The target is a DUF6461 domain-containing protein from Streptomyces.

Target sequence: MVDPGELFGEGWCVTLASGTVPEVLERMGVVGASGVPGGLDLATERLMDGAEEGVLLLGHEVAEGLVMVVELEGTTGWVGVDPLLLSALSSGGGTAVSACEDPNGLTVHVARDGSVLGWLDAVSGRHFGEGFGDVARDLAVVGFAEEEDGPLSGAAAEADGAGRALLAMRALTGAELETEDFSGPWTGGVTTTRP

Starting minibinder: MKLRKLTAEEIEEAIEEMDELLDEWEEDGDATKEEVREFIDFYDEVQWQAIELGNVELLKKLKVLRFKMIRVGSEVLK

Modelled complex:
């Protein structure tokens, strides 16, 4: 199982959404995204060169019609957990999911069919949001309780918080992220939707 | 955390109170893990209520506050 902390350091956000890479990045505020053939370090160097402000978003397709977007500038906030943006990413009849780790915690945010359903605290397994019941059964498959504060079981009980976040993303999107999914090539740019 | 239903004005007041607390933490550097957890629980409830209201302006303010929470948290907990 991939460990985002080992790949990205102390702050990260990973978003999974249906669409093409350019479509998803545009909805997240990146206009005129560029391709970079190398890994994360080269993509960051090339795409941040000359940038004055903004959040770097890096994307690629991880399965047919499913895009992963990575954010690595955690001290300035996460684009993928903005409820307005996440709901827009899900408006085509799909599920959009963002997992992030920062000093505030480790959470998974879920939108479906144009609406935010809620979010999951991956450390405790508790969830929030009136719409979260719509995905509770899917999450139960990997060991999250259907009740808001029920006990963890199965794979979720055996994983740590980052691992639980990835299990939730897999349960909600079908994508099992591997280390190779983070090796590039990347398409991306700096967003202007940052406050 | 359990809050009664808030009006948009009360949510804005809550955002201001959270912003002031972050200023205090940033200046003093002495927030405990439990205090941070309680703050985050309160933020989550306020954000959910803003979502239920469909209030775009409050959600924008909460987005700005979330950025500050991440920055301040990185300074006082690490």
């Amino acid at each position: 199982m991939v460990d985002p902390g080992e790949l990205f350091g102390e702050g990260w956000c990973v978003t999974l959404a249906s669409g093409t890479v350019p479509e998803v990045l545009e909805r997240m505020g990146v206009v005129g995204a560029s391709g970079v053939p190398g890994g994360l370090d080269l993509a960051t160097e090339r795409l941040m060169d000359g940038a004055e402000e903004g959040v770097l978003l890096l994307g690629h397709e991880v399965a047919e019609g499913l895009v992963m977007v990575v954010e690595l500038e955690g001290t300035t906030g996460w684009v993928g957990v903005d409820p307005l943006l996440l709901s827009a990413l899900s408006s085509g009849g799909g599920t959009a999911v963002s997992a992030c780790e920062d000093p505030n915690g480790l959470t998974v945010h879920v939108a479906r069919d144009g609406s935010v359903l809620g979010w999951l605290d991956a450390v405790s397994g508790r969830h929030f949001g009136e719409g979260f019941g719509d995905v509770a059964r899917d999450l139960a498959v990997v060991g999250f309780a259907e009740e808001e504060d029920g006990p963890l079981s199965g794979a979720a009980a055996e994983a740590d918080g980052a691992g639980r976040a990835l299990l939730a993303m897999r349960a909600l999107t079908g994508a099992e992220l591997e280390t190779e999914d983070f090796s590039g090539p990347w398409t991306g740019g700096v967003t202007t939707t940052r406050p | 955390m359990k809050l009664r239903k808030l009006t948009a004005e009360e949510i804005e007041e809550a955002i201001e109170e959270m912003d002031e607390l972050l200023d205090e933490w940033e200046e003093d550097g002495d927030a405990t893990k439990e205090e941070v957890r309680e703050f985050i629980d309160f933020y989550d409830e306020v954000q959910w209520q803003a979502i239920e209201l469909g209030n775009v302006e409050l959600l924008k303010k909460l987005k700005v506050l979330r950025f500050k929470m991440i920055r301040v948290g990185s300074e006082v907990l690490k």

All structures and binding effects described here come from computation, not experiment.

## Candidate 1: E52D

The binder's E52, on helix 2, lies near the target's E130, another negative charge. Which way does predicted affinity move with E52D?

Sharply downward. The candidate has no reliable modelled placement. Aspartate keeps the charge on a shorter side chain, but the contacts don't explain so large a loss.

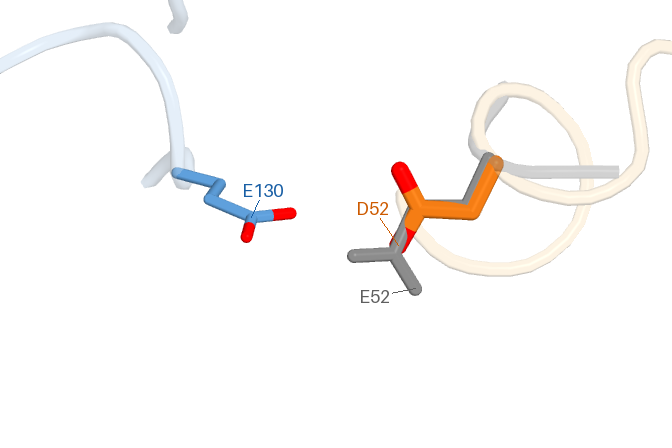
E52D overlaid on the earlier design's pose near target E130, with the old side chain gray, the new one orange and target residues blue. In every panel, a dashed line is a polar contact in that particular model; only those that persist from model to model count as bonds in the text.

## Candidate 2: D44S

The binder's D44, on helix 2, lies against the target's W119 and hydrogen-bonds to it. Would a colleague be right to expect weaker binding from D44S?

Yes, predicted binding is weaker. Serine keeps the hydrogen bond and also touches the target's F128, so the contacts offer no clear reason. Aspartate may simply accept that bond better.

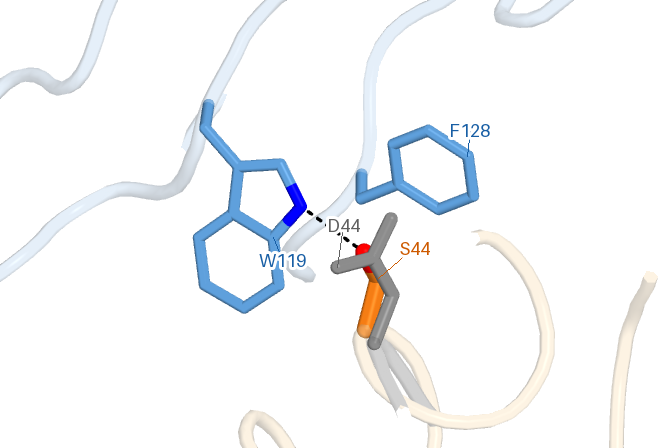
D44S with target W119 and F128.

## Candidate 3: I70V

On helix 3, the binder's I70 rests against the target's T75, G77 and D102. Is I70V bad news for predicted binding?

No, it rises, and this becomes the working design. Valine keeps the same partners. The binder's F67 trades the target's P195 for W78, and the binder's Q47 reaches the target's P83. Removing a methyl group may let the helix settle closer.

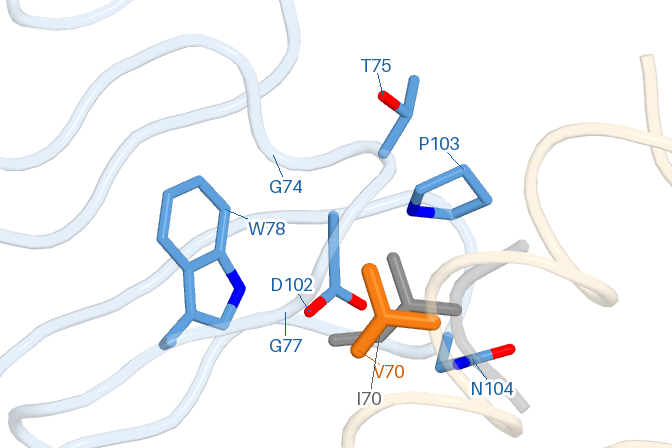
I70V with target residues including T75, G77, W78 and D102.

## Candidate 4: Q47F

The binder's Q47, on helix 2, now touches the target's P83. Is predicted binding preserved, improved or reduced following Q47F?

Greatly reduced, and the binder finds no dependable position. A rigid aromatic ring may not fit where flexible, polar glutamine does.

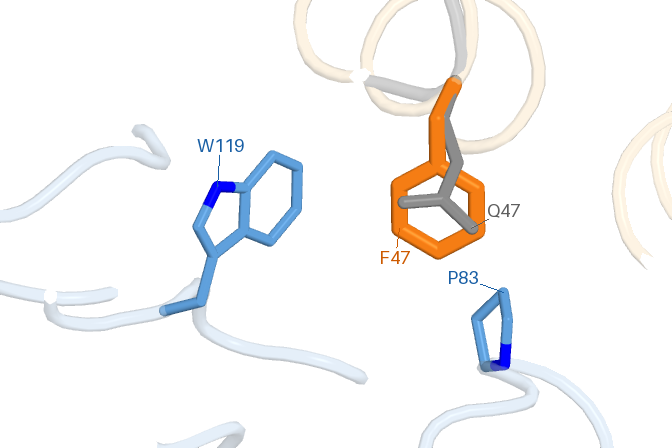
Q47F overlaid on the earlier design's pose, with target P83 and W119.

## Candidate 5: Q47V

Q47V puts a smaller side chain at the same spot beside the target's P83. Where does predicted affinity go?

Downward. Valine only grazes the target's P83 and W119. Since neither hydrophobic replacement helps, glutamine's combination of reach, flexibility and polarity probably matters.

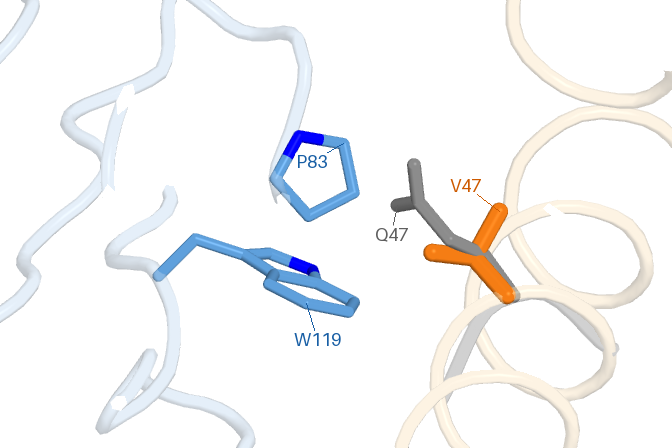
Q47V with target P83 and W119.

## Candidate 6: L65V, S74A, L77Q

On the binder's helix 3, L65 has no lasting target contact, S74 touches the target's T75, and L77 lies against its P103. Should we expect poorer binding from L65V, S74A and L77Q together?

No, predicted binding is far stronger, and the working design takes on all three. V65 stays out of contact, A74 rests on the target's P103, and Q77 only brushes that proline. The binder's R66 gains a salt bridge to the target's D102, and its K63 reaches the target's W78. The helix seems better seated, though this candidate alone cannot apportion the credit.

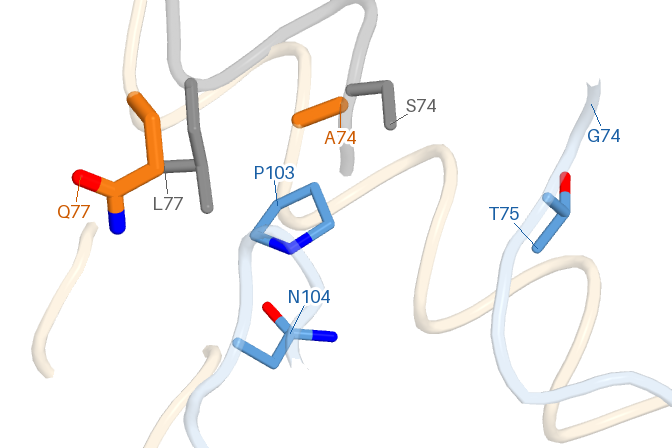
S74A and L77Q with target G74, T75, P103 and N104.

## Candidate 7: A74S

The binder's A74 sits against the target's P103. Does restoring serine with A74S hurt predicted binding?

Yes, badly. Serine hardly reaches the proline, the binder's R66 loses its salt bridge, and its K63 and F67 leave the target's W78. Alanine therefore matters in its own right, probably because it favors a helix and offers the proline ring a nonpolar surface.

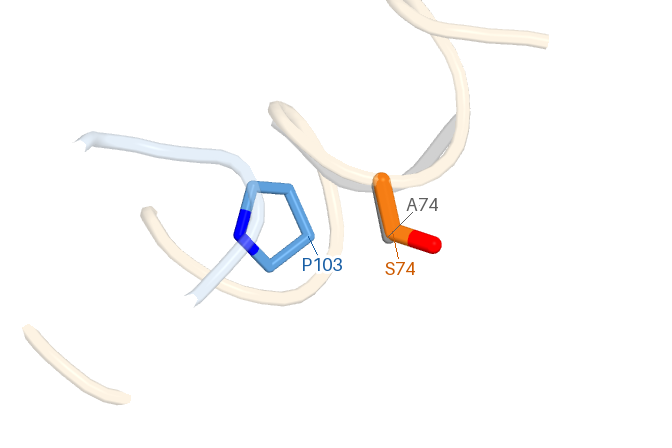
A74S with target P103.

## Candidate 8: I51M, E52Q, Q77D

The binder's I51 nestles among the target's P83, V116 and W119, its E52 is near the target's E130, and its Q77 brushes the target's P103. Do I51M, E52Q and Q77D preserve, improve or reduce predicted binding?

They reduce it greatly. M51 keeps the same partners, Q52 makes no lasting contact, and D77 still grazes the proline. Elsewhere, the binder's D44 and E45 lose the target's F128. Removing the like-charge pairing is not enough to rescue this combination, and no single replacement can be blamed.

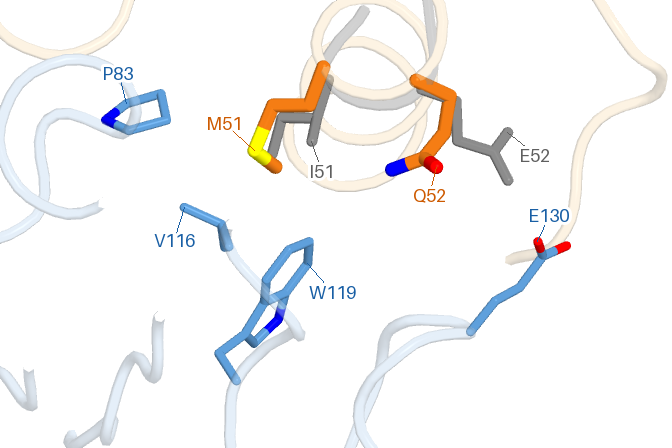
I51M and E52Q with target P83, V116, W119 and E130.

## Candidate 9: W48L

On helix 2, the binder's W48 spreads across the target's L117, W119, F128, G129 and E130. In which direction does W48L send predicted affinity?

Far downward. Leucine keeps the target's W119, F128 and G129 but misses L117 and E130, and the binder's R66 loses its salt bridge. This broad patch appears to need tryptophan's large, flat ring.

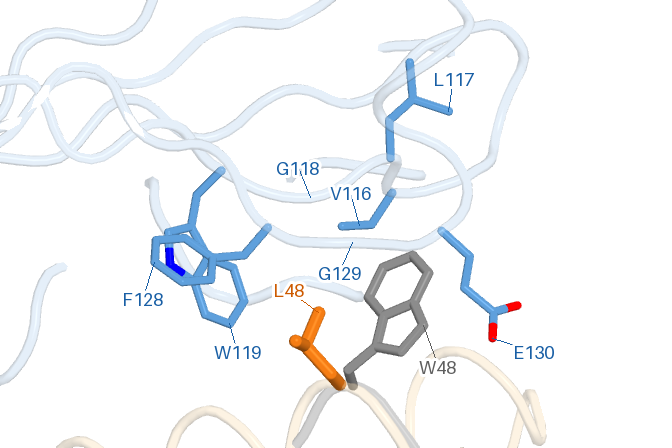
W48L with target residues including L117, W119, F128, G129 and E130.

## Candidate 10: E45V

The binder's E45, on helix 2, touches the target's F128. Is it true that E45V should bind more poorly?

No, predicted binding is comparable, and the working design keeps E45. Valine makes no lasting target contact, which suggests that glutamate's touch contributes little.

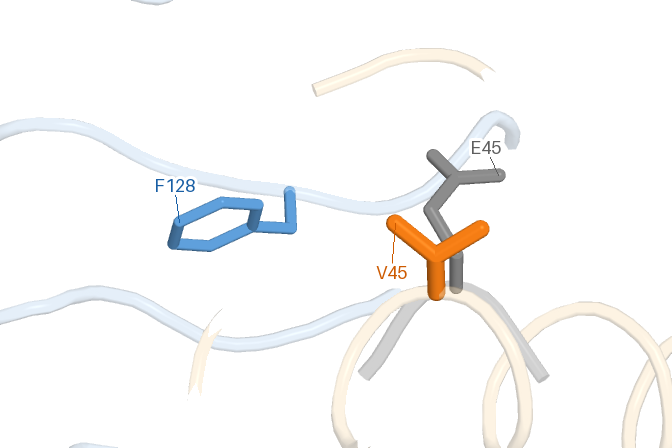
E45V with target F128.

## Candidate 11: R37Y, Y43R, Q77L

The binder's R37 hydrogen-bonds to the backbone of the target's N104, its Y43 has no regular partner, and its Q77 skims the target's P103. Do R37Y, Y43R and Q77L spell trouble for predicted binding?

Yes, it falls steeply. Neither Y37 nor R43 engages the target, and L77 only grazes the target's P103 and N104. The binder's K63 also stops lying against the target's W78 and D82. The lost hydrogen bond may contribute, but the effects cannot be separated.

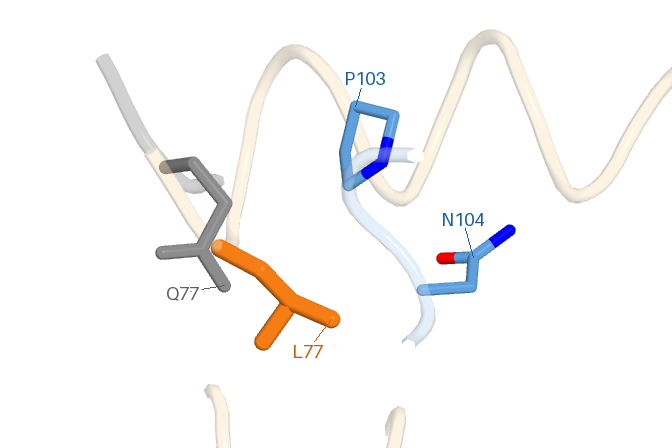
Q77L with target P103 and N104.

## Candidate 12: D44R, Q47L, L59S

The binder's D44 lies against the target's W119 and F128, its Q47 lightly touches P83 and W119, and its L59 covers P83 and L84. Is predicted binding kept, raised or lowered by D44R, Q47L and L59S?

It is lowered drastically, with no trustworthy placement. A bulky charge reversal at 44, lost polarity at 47 and lost hydrophobic cover at 59 could each play a part.

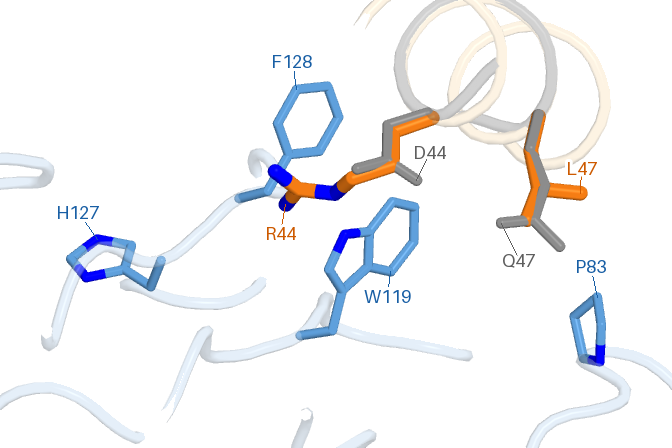
D44R and Q47L overlaid on the earlier design's pose, with target P83, W119, H127 and F128.

## Candidate 13: I51F, V64Q, F67Y

The binder's I51 meets the target's P83, V116 and W119, its V64 meets P195, and its F67 meets T75 and W78. How does predicted affinity move with I51F, V64Q and F67Y?

Steeply downward, and the modelled arrangement is uncertain. Extra bulk at 51 or new polar groups at 64 and 67 might disturb these largely nonpolar contacts, but none is tested alone.

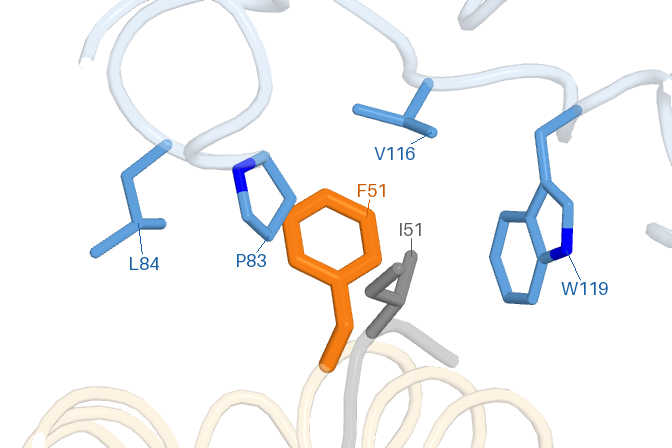
I51F with target P83, L84, V116 and W119.

## Candidate 14: I40V

On helix 2, the binder's I40 leans against the target's N104. Would you side with a colleague who expects I40V to bind less well?

Predicted binding is in fact about the same, and the working design keeps I40. Valine still reaches the asparagine, so the extra methyl seems dispensable. The binder's D44 and E45 lose the target's F128 at no evident cost.

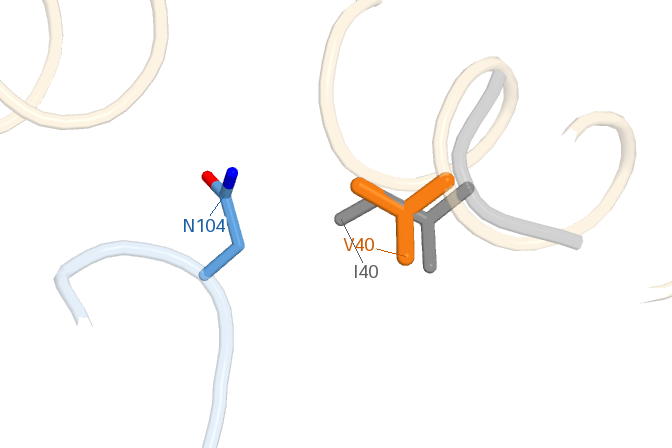
I40V with target N104.

## Candidate 15: L59F

The binder's L59, on helix 3, fits against the target's P83 and L84. Is L59F a setback for predicted binding?

Yes, a large one, and no convincing bound position emerges. Phenylalanine is hydrophobic too, so the likely problem is its size and shape against this target helix.

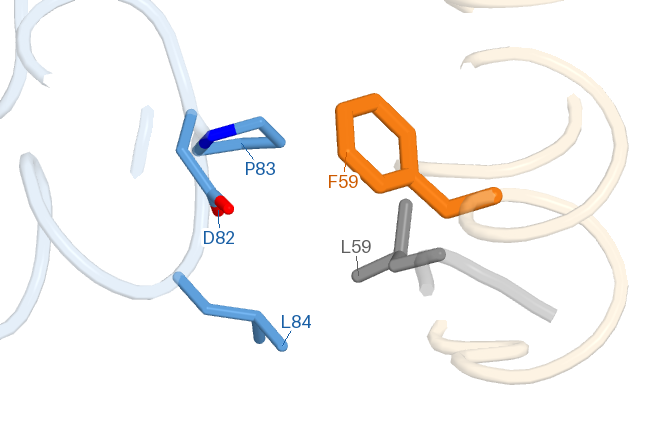
L59F with target D82, P83 and L84.

## Candidate 16: M69S

The binder's M69, on helix 3, hydrogen-bonds through its backbone to the target's N104. Is predicted binding preserved, improved or reduced following M69S?

Greatly reduced. Serine also hydrogen-bonds to that asparagine, but the binder's V70 and A74 lose the target's P103, and its K63 loses the target's W78. Methionine may help hold the helix in position, a job serine does poorly.

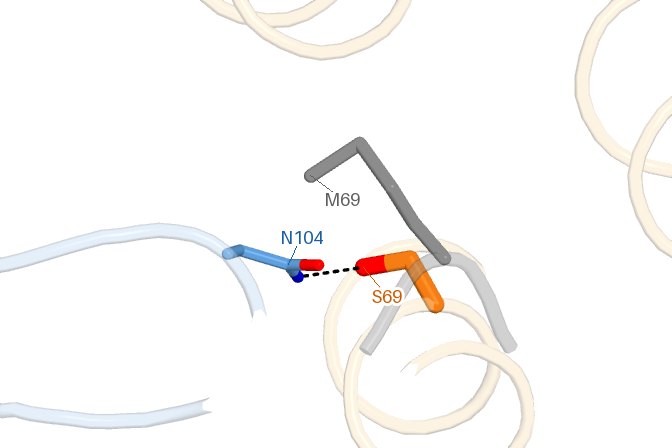
M69S with target N104.

## What the predictions favor

The best design is candidate 6, which carries L65V, I70V, S74A and L77Q. It is predicted to bind far better than the starting minibinder, with a confidently modelled interface.

Final sequence: MKLRKLTAEEIEEAIEEMDELLDEWEEDGDATKEEVREFIDFYDEVQWQAIELGNVELLKKLKVVRFKMVRVGAEVQK

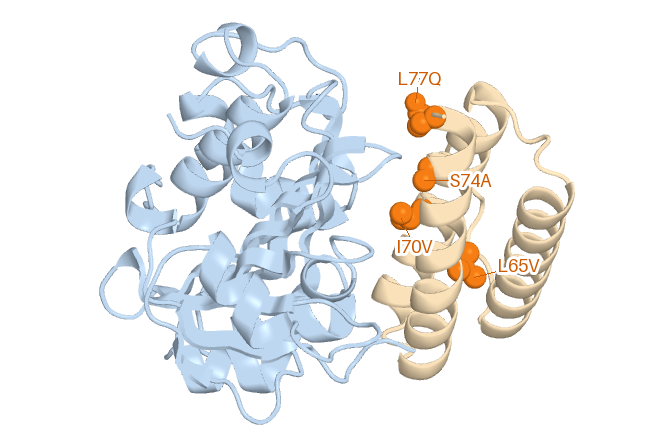
The final complex, with the target pale blue, the binder pale orange and side chains that differ from the start as orange spheres.

On the binder's helix 2, the predictions favor a broad aromatic, W48, over the target patch around W119 and F128. They prefer aspartate to serine at 44, glutamine to hydrophobic residues at 47, and glutamate to aspartate at 52. Binder positions 40 and 45 tolerate valine.

On helix 3, they favor leucine at 59 against the target's P83 and L84, methionine at 69, and small nonpolar side chains, V70 and A74, beside the target's D102 and P103. The binder's K63 and R66 form salt bridges with the target's D82 and D102. Its R37, I51, V64 and F67 also line the interface, but are changed only in combinations, so their individual needs remain uncertain.

The predictions argue against shrinking the binder's W48, putting phenylalanine at 47 or 59, and placing serine at 69 or 74.